# Designing a nanobody against a DUF6683 family protein

The target is a DUF6683 family protein from Halomonas desiderata: MASQFDELLRYNQMDPTDLADALTAYTVVMWLVANDRLDGQSDPARLKAVSEQIGPQFRAAPELRSLSPEQRAAEYERVAAMSLYGIAAYTAFEQKGDRSAKAELQAAAQESMQRVGWDLAALDITHRGFKPRR

The starting nanobody, numbered sequentially along its chain, is: QVQLVESGGGSVQAGGSLRLSCAASGVTFRTILMGWFRQAPGKQREFVAAIIVGDGTTYYADSVKGRFTITRDNAKNTMYLQMDSLKPEDTAVYYCNALELRGFYSKKKYWGQGTQVTVSS

The two are predicted to dock like this:
């Protein structure tokens, strides 16, 4: 899981040695799941804009700066597993036509981000990063 | 590039069993989901079963739950569909499928050529 996520980060011009990039990617995946946008086309410019917008906040966060190397590795693995699971489960539920299970996954994604202050349903991803949805 | 080859199809009487195999090549770090679909004559292709490559979590269509079992042998890059208690309604061409992740949200689907399953009364 972690090595698979490393390659996905590199594929998107992100740094797998940087937990902030991993958290940025996780946030984007949660947004895509919550907003039913996972089948969209990849847009590296929008991903870069989000990374530039929210990456510094993760790097400055005291709770992330205080992590030991072991805690950082554990957090990275958790974030990688959750991101990849979210993508795969969403796709499987769509293929199965299981609307209830998909809605449950979407609610979990929304709830996980609201606990840290982000209302994914109120945001769009633009070429300038996350912006309020009109 | 992922390539998929199905085998194990055939004819069987209702109540019987078959095991389908899907040999996969070109599986990479980006292959996240594999599964089976089927298509009966005059019908749309429908979902049968899926397995998450990373953790082995499985999903089944309601019509086959309890009768079909999907498994994967990571070492051989081979996926199986054990089909028990077969019914005439299971008659279809069965396709294995793999999903390759491109970036975080672009996906590419790969399909095998299909294998015929015929269940007679």
């Amino acid at each position: 899981m972690a090595s698979q996520f490393d390659e996905l980060l590199r594929y998107n011009q992100m740094d797998p040695t940087d937990l902030a990039d991993a958290l940025t990617a996780y946030t984007v995946v949660m947004w895509l799941v919550a907003n039913d946008r996972l089948d969209g086309q990849s847009d590296p410019a929008r991903l870069k804009a989000v990374s530039e917008q929210i990456g510094p906040q993760f790097r400055a966060a005291p709770e992330l700066r205080s992590l030991s190397p072991e805690q950082r590795a554990a957090e990275y693995e958790r974030v990688a597993a959750m991101s990849l699971y979210g993508i795969a489960a969403y796709t499987a539920f769509e293929q199965k036509g299981d609307r209830s299970a998909k809605a449950e996954l979407q609610a979990a994604a929304q709830e996980s981000m609201q606990r840290v202050g982000w209302d994914l349903a109120a945001l769009d991803i633009t070429h300038r990063g996350f912006k309020p949805r009109r | 590039q992922v390539q998929l080859v199905e085998s194990g199809g055939g004819s069987v009487q209702a109540g019987g069993s078959l095991r389908l195999s899907c040999a996969a090549s070109g599986v990479t770090f980006r292959t996240i989901l594999m599964g089976w679909f089927r298509q009966a004559p005059g019908k749309q292709r429908e979902f049968v079963a899926a397995i998450i490559v990373g953790d082995g979590t499985t999903y089944y269509a309601d019509s086959v739950k309890g009768r079909f079992t999907i498994t994967r042998d990571n070492a051989k890059n081979t996926m199986y569909l054990q089909m028990d208690s077969l019914k005439p309604e299971d008659t279809a061409v069965y396709y294995c499928n793999a999903l390759e992740l491109r970036g975080f949200y672009s996906k590419k689907k790969y399909w095998g050529q299909g294998t015929q399953v015929t269940v007679s009364s």

All structures and outcomes here are computed predictions, and none has been tested by experiment.

Trial 1. The change p.Phe29Tyr, in CDR1, leaves predicted binding about the same. The binder's Phe29 lies against target Gln4, Glu7 and Leu8, and its backbone hydrogen-bonds to Gln4. Tyrosine loses Leu8 but keeps the rest, as one might expect when a bond does not involve the side chain. The starting design remains the running best.

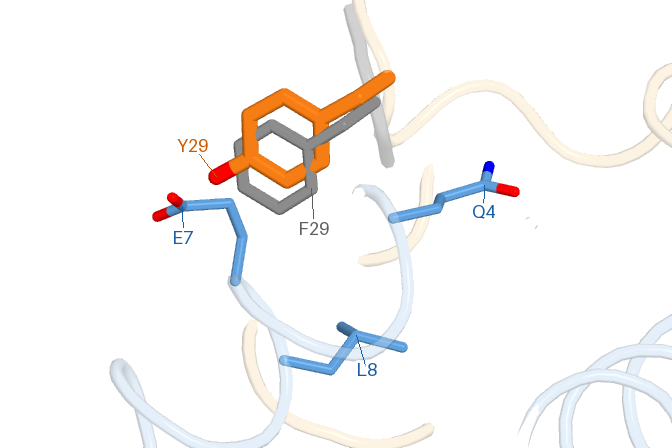
The change p.Phe29Tyr beside target Gln4, Glu7 and Leu8, with the old side chain in gray, the new one in orange and target residues in blue. Throughout, dashed lines are the polar contacts of just the one model drawn; the text goes by what most predictions agree on, which may be fewer bonds.

Trial 2. With p.Phe104Met, in CDR3, predicted affinity decreases. The binder's Phe104 rests on a mostly hydrophobic patch formed by target Phe5, Leu8, Asn12, Ala25 and Val29. The methionine variant has no reliable docked position. Methionine is also nonpolar, so the patch may need the breadth and rigidity of a ring.

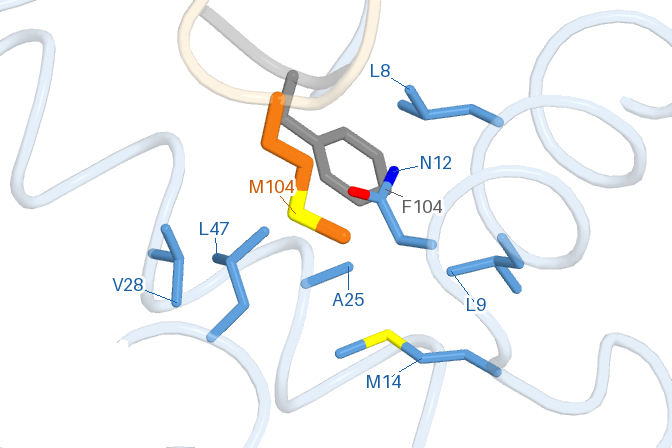
The change p.Phe104Met near target Leu8, Asn12, Ala25 and Val28.

Trial 3. The change p.Ile32Glu, in CDR1, is predicted to destabilize the complex. Isoleucine sits against target Ile87 and Ala88, whereas the variant cannot be placed with confidence. These nonpolar neighbors probably offer a carboxylate nothing in return for the water it must shed.

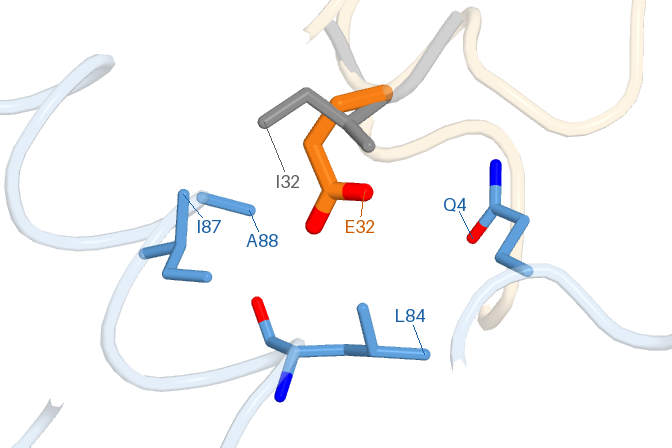
The change p.Ile32Glu near target Leu84, Ile87 and Ala88.

Trial 4. A nanobody carrying p.Leu101Tyr, in CDR3, is expected to be a weaker binder. Leucine touches both Leu8 and Ile87 of the target, and with tyrosine the binding mode becomes uncertain. A larger, more polar side chain plausibly fits this aliphatic site less well.

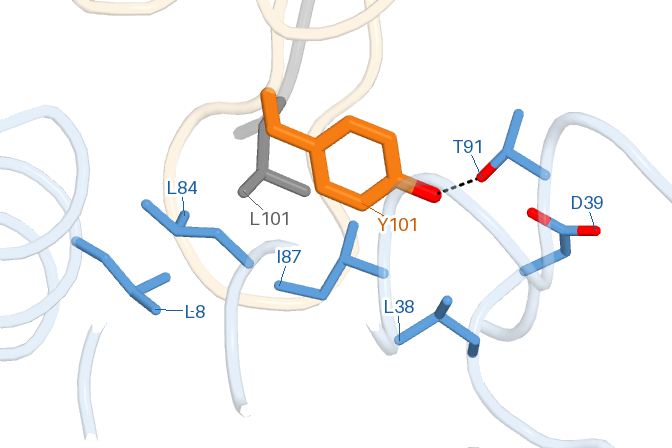
The change p.Leu101Tyr near target Leu8, Leu38, Ile87 and Thr91.

Trial 5. For p.Ala50His, in CDR2, predicted binding is reduced. Alanine only grazes target Gln95, and the histidine variant yields no dependable structure of the complex. A residue with little contact is not necessarily free to grow, and there may be no room here for a ring.

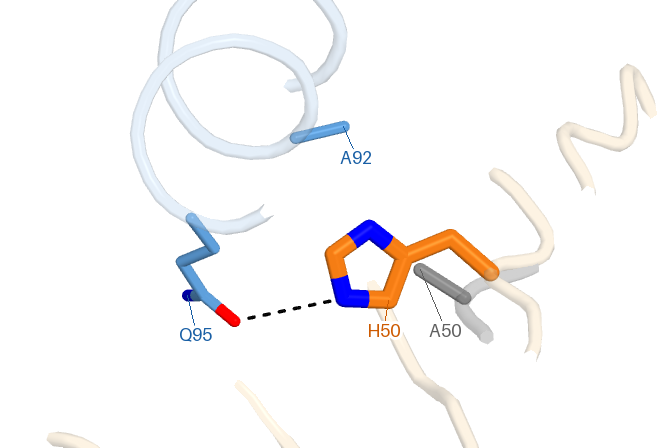
The change p.Ala50His near target Ala92 and Gln95.

Trial 6. The CDR3 pair p.Arg102Pro/p.Tyr105Lys is predicted to be damaging. The binder's Arg102 only brushes target Tyr11 and Ser42, while its Tyr105 lies on target Leu32, Gln41 and Ser42. The variant's placement is unreliable. Proline could distort the loop and lysine gives up an aromatic surface, but their effects cannot be separated.

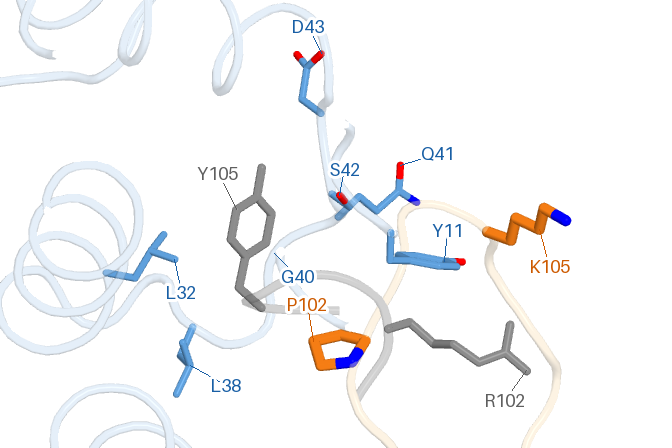
The variant p.Arg102Pro/p.Tyr105Lys laid onto the earlier design's pose, near target Tyr11, Leu32, Gln41 and Ser42.

Trial 7. The change p.Phe29Glu is predicted to be tolerated, with no clear gain or loss. Glutamate keeps the backbone hydrogen bond to target Gln4 and the contact with Glu7, but no longer packs against Gln4 or Leu8. Elsewhere, binder Arg102 gains a backbone hydrogen bond to target Tyr11. Together with trial 1, this suggests that the side chain at position 29 matters little. The running best is still the starting design.

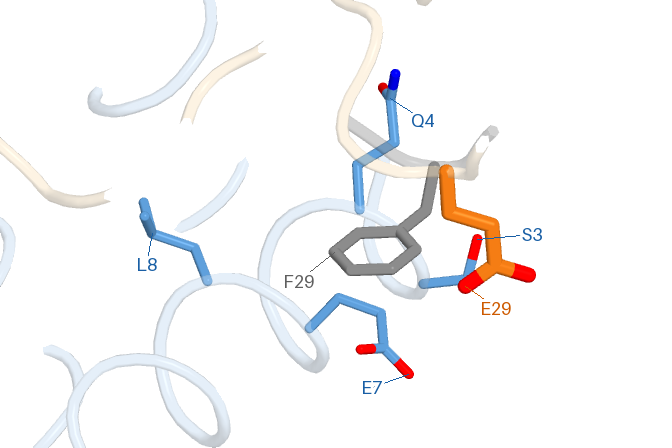
The change p.Phe29Glu beside target Gln4, Glu7 and Leu8.

Trial 8. With p.Gly54Ala, in CDR2, predicted binding is essentially unchanged. Glycine has no lasting contact with the target. The added methyl group reaches target Met1, while binder Ile32 loses touch with target Ile87. A new contact need not bring a net benefit, and the change is not kept.

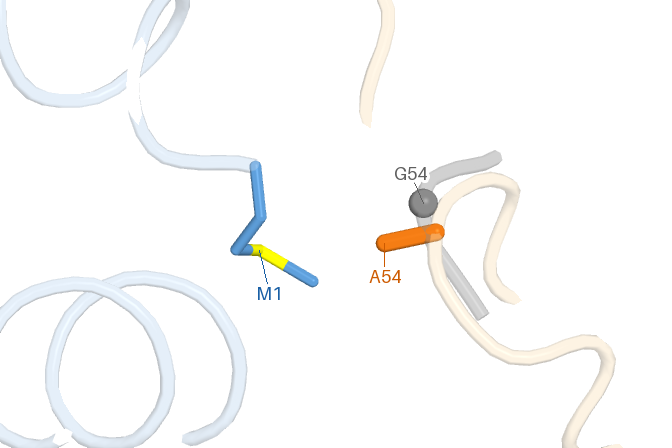
The change p.Gly54Ala beside target Met1.

Trial 9. Predicted affinity decreases with p.Ile32Tyr. The isoleucine contacts with target Ile87 and Ala88 give way to an uncertain binding mode. Since glutamate also fares poorly here, the site seems to prefer a compact, nonpolar side chain to a charged or bulky one.

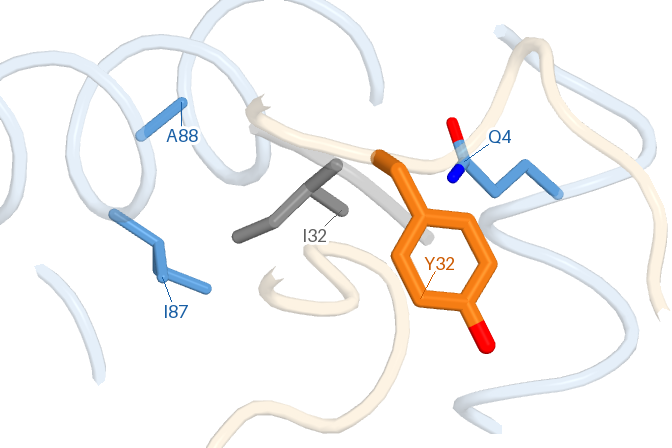
The variant p.Ile32Tyr laid onto the earlier design's pose, near target Gln4, Ile87 and Ala88.

Trial 10. The pair p.Tyr59Trp/p.Tyr105Phe is predicted to stabilize the complex, and the variant becomes the running best. In CDR2, tryptophan keeps the tyrosine's contacts with target Ala92 and Phe93 and extends to Tyr85 and Ala89. In CDR3, phenylalanine stays on target Leu32 but trades the polar Gln41 and Ser42 for Val28. Both changes plausibly improve hydrophobic packing, though neither can be credited alone.

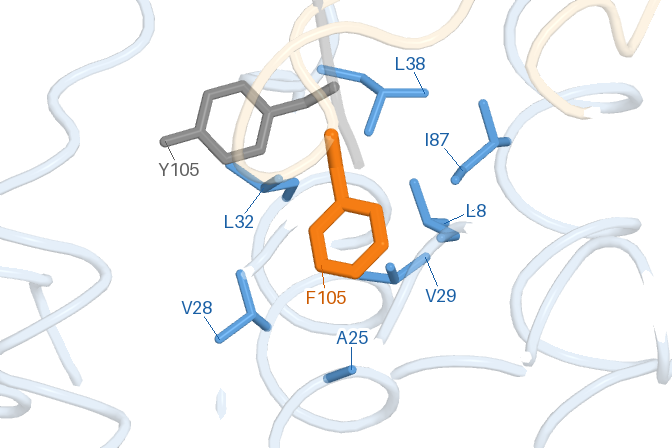
The change p.Tyr105Phe near target Ala25, Val28, Val29 and Leu32.

Trial 11. With p.Leu99Asp, in CDR3, predicted binding is improved, and the change joins the running best. Like leucine, aspartate touches target Thr91, but it also accepts a hydrogen bond from Gln95. Binder Lys107 gains contact with target Thr91, and binder Phe105 forms a backbone-to-backbone hydrogen bond with target Gly40. Unlike position 32, this site offers a carboxylate polar partners, which may explain the gain.

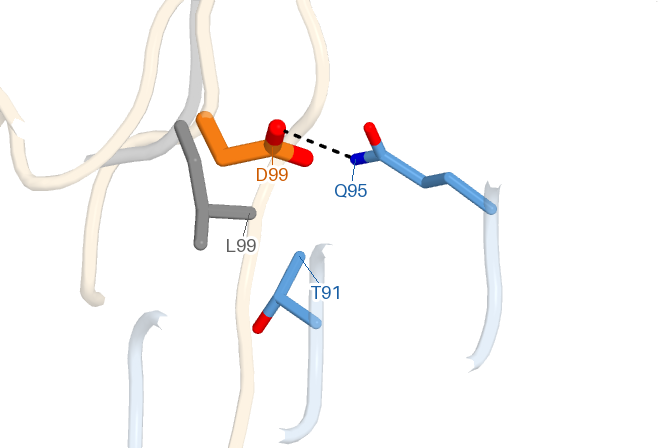
The change p.Leu99Asp beside target Thr91 and Gln95.

Trial 12. The combination p.Trp59Tyr/p.Leu101Arg is expected to give a weaker binder than the running best. Returning to tyrosine gives up target Tyr85 and Ala89. Arginine keeps target Ile87 but leaves Leu8, reaching instead to pack against Leu38, hydrogen-bond to its backbone and form a salt bridge with Asp39. In CDR1, binder Arg30 gains a salt bridge with target Glu7, while binder Phe29 loses target Leu8 and Tyr11. The new polar bonds apparently do not make up for the lost packing, though this trial cannot assign the cost to either change.

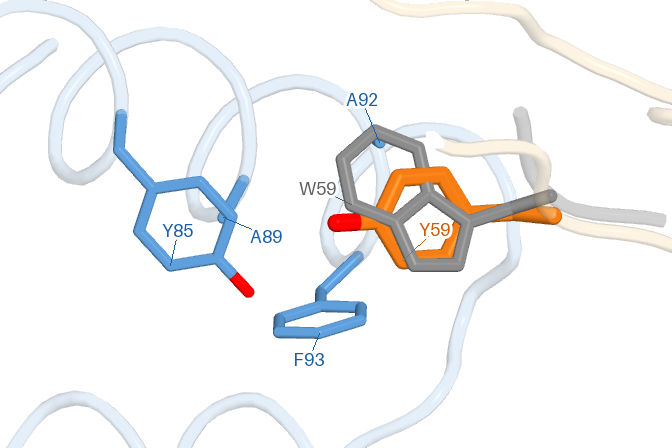
The change p.Trp59Tyr beside target Tyr85, Ala89, Ala92 and Phe93.

Trial 13. The pair p.Gly54Phe/p.Lys107Ser is predicted to be severely damaging. Phenylalanine adds contacts with target Met1 and Leu84. In CDR3, however, the short serine loses the lysine's salt bridge with target Asp39 and its packing against Thr91. Binder Thr31 also loses its backbone hydrogen bond to target Gln4. The missing salt bridge is a likely cause, but the bulky ring could also displace the neighboring CDR1.

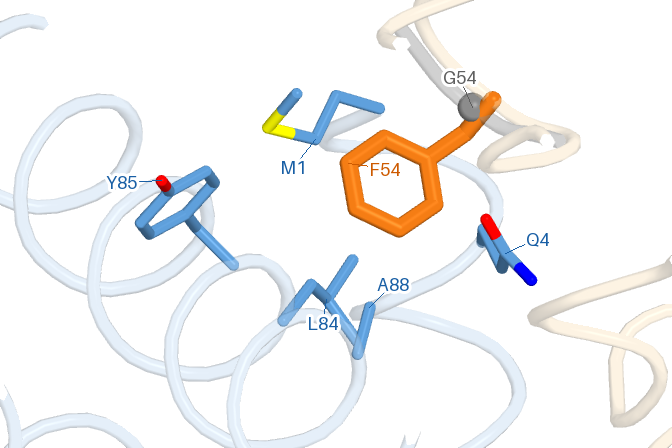
The change p.Gly54Phe near target Met1, Gln4, Leu84 and Tyr85.

Trial 14. For p.Arg30Phe, in CDR1, predicted binding is reduced. Arginine rests on target Tyr11, and phenylalanine spreads over Glu7, Leu8 and Tyr11. Meanwhile the binder's Phe29 loses target Leu8 and Tyr11, so the new ring seems to take over its neighbor's surface rather than add any. It also removes a positive charge near target Glu7.

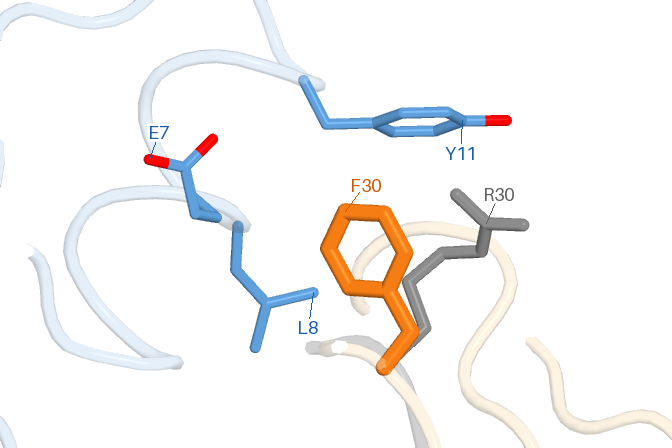
The change p.Arg30Phe beside target Glu7, Leu8 and Tyr11.

Trial 15. On its own, p.Leu101Arg is predicted to destabilize the complex. Arginine again keeps target Ile87 and trades Leu8 for packing and a hydrogen bond at Leu38, this time without the salt bridge. Binder Phe29 and Arg30 both lose target Tyr11. This change could therefore account for the outcome of trial 12 and, like tyrosine in trial 4, suggests that leucine suits the space between target Leu8 and Ile87.

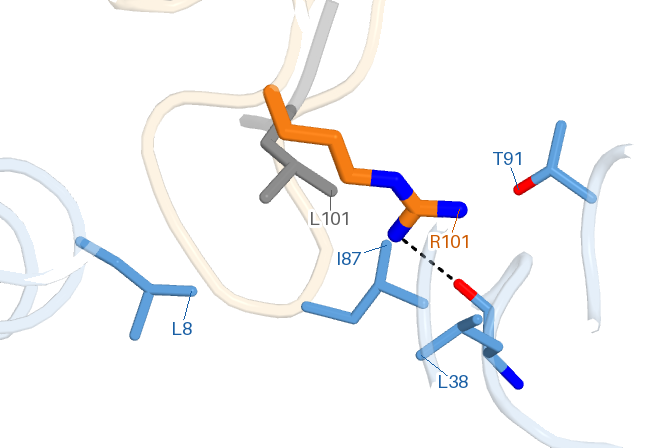
The change p.Leu101Arg near target Leu8, Leu38, Ile87 and Thr91.

Trial 16. Predicted affinity increases with p.Gly103Ala, in CDR3, giving a new running best. Glycine only skims target Leu8, Tyr11 and Asn12, and alanine is just as lightly engaged with Tyr11, Asn12 and Pro44. The differences lie nearby: binder Phe104 gains a backbone hydrogen bond to target Asn12, and binder Phe105 gains target Ala25 and Val29. Alanine restricts the backbone and may favor a better-fitting loop shape. The gain comes even though binder Asp99 loses target Thr91 and Gln95, and binder Tyr60 loses its backbone hydrogen bond to target Lys96.

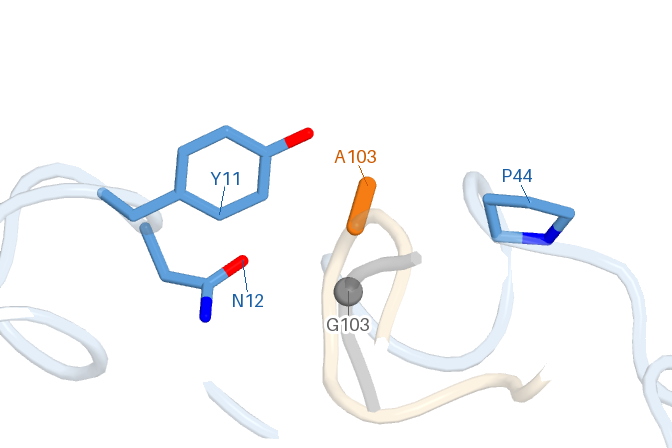
The change p.Gly103Ala near target Tyr11, Asn12 and Pro44.

Trial 17. Applied to this running best, p.Arg30Phe is expected to give a much weaker binder. As in trial 14, the ring covers target Glu7, Leu8 and Tyr11, while binder Phe29 loses the latter two. The contacts do not explain why the penalty is larger now.

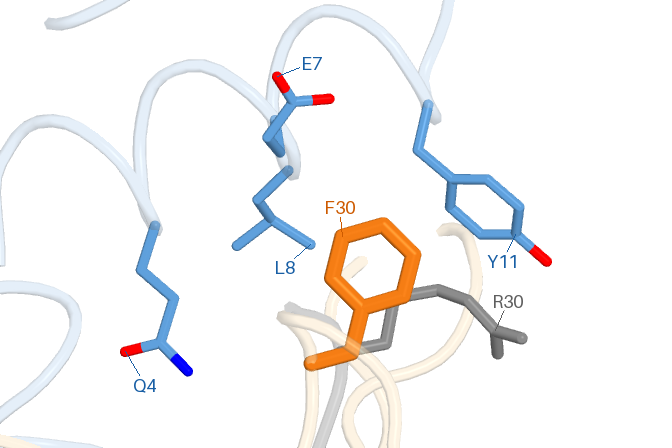
The change p.Arg30Phe near target Gln4, Glu7, Leu8 and Tyr11.

Trial 18. With p.Arg30Phe/p.Thr31Ile, predicted affinity decreases sharply. Phenylalanine occupies the same target surface as before, and binder Phe29 again loses target Leu8. Isoleucine preserves the threonine's backbone hydrogen bond to target Gln4, and binder Phe105 gains target Val28 and Leu47. Because p.Arg30Phe alone carries a large predicted penalty, isoleucine need not be at fault, but it provides no rescue.

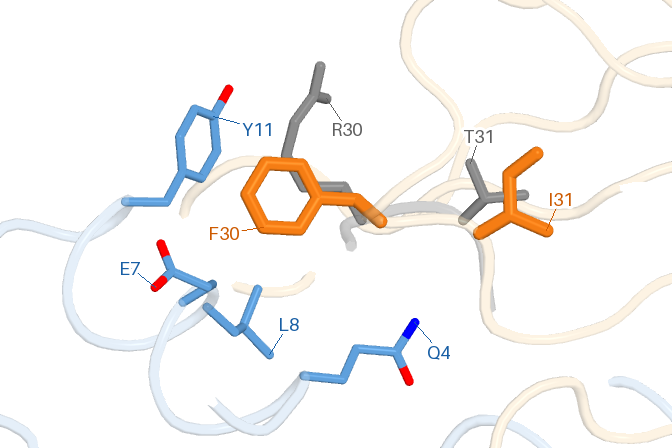
The changes p.Arg30Phe/p.Thr31Ile near target Gln4, Glu7, Leu8 and Tyr11.

The best design overall comes from trial 16 and carries p.Tyr59Trp/p.Leu99Asp/p.Gly103Ala/p.Tyr105Phe. Its predicted binding is greatly improved over the start, and its modelled interface is moderately confident.

Its sequence is: QVQLVESGGGSVQAGGSLRLSCAASGVTFRTILMGWFRQAPGKQREFVAAIIVGDGTTWYADSVKGRFTITRDNAKNTMYLQMDSLKPEDTAVYYCNADELRAFFSKKKYWGQGTQVTVSS

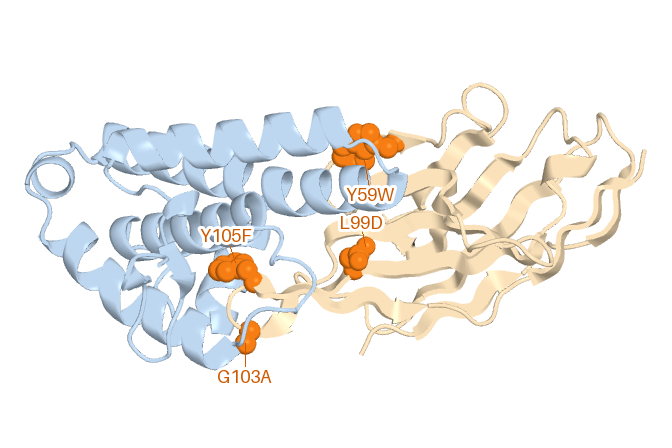
The whole final complex, with the target in pale blue, the binder in pale orange and the side chains that differ from the start as orange spheres.

For this target, the predictions favor hydrophobic side chains sized to their sites. Compact aliphatic residues suit binder position 32, on target Ala88, and position 101, between target Leu8 and Ile87. Aromatic rings are favored at binder position 59, where tryptophan covers target Ala89, Ala92 and Phe93, and at 104 and 105. In the final model, binder Phe104 lies against target Asn12, Met14, Leu47 and Lys48, while binder Phe105 covers target Ala25 and Val29. The binder's Leu33, Phe37, Phe47 and Ile52 also line the target helix from Ala88 to Lys96, although none is varied here.

Around this core, the predictions favor keeping binder Arg30 on target Tyr11, binder Lys107 paired with target Asp39, and the CDR1 backbone bonds to target Gln4. Alanine at binder position 103 and aspartate at 99 are both predicted to be advantageous, though the aspartate's contacts do not persist in the final model. Position 29 accepts quite different side chains. The changes to avoid are charged or bulky residues at binder positions 32 and 101, histidine at 50, phenylalanine at 30 and methionine at 104, along with the pairs p.Arg102Pro/p.Tyr105Lys and p.Gly54Phe/p.Lys107Ser.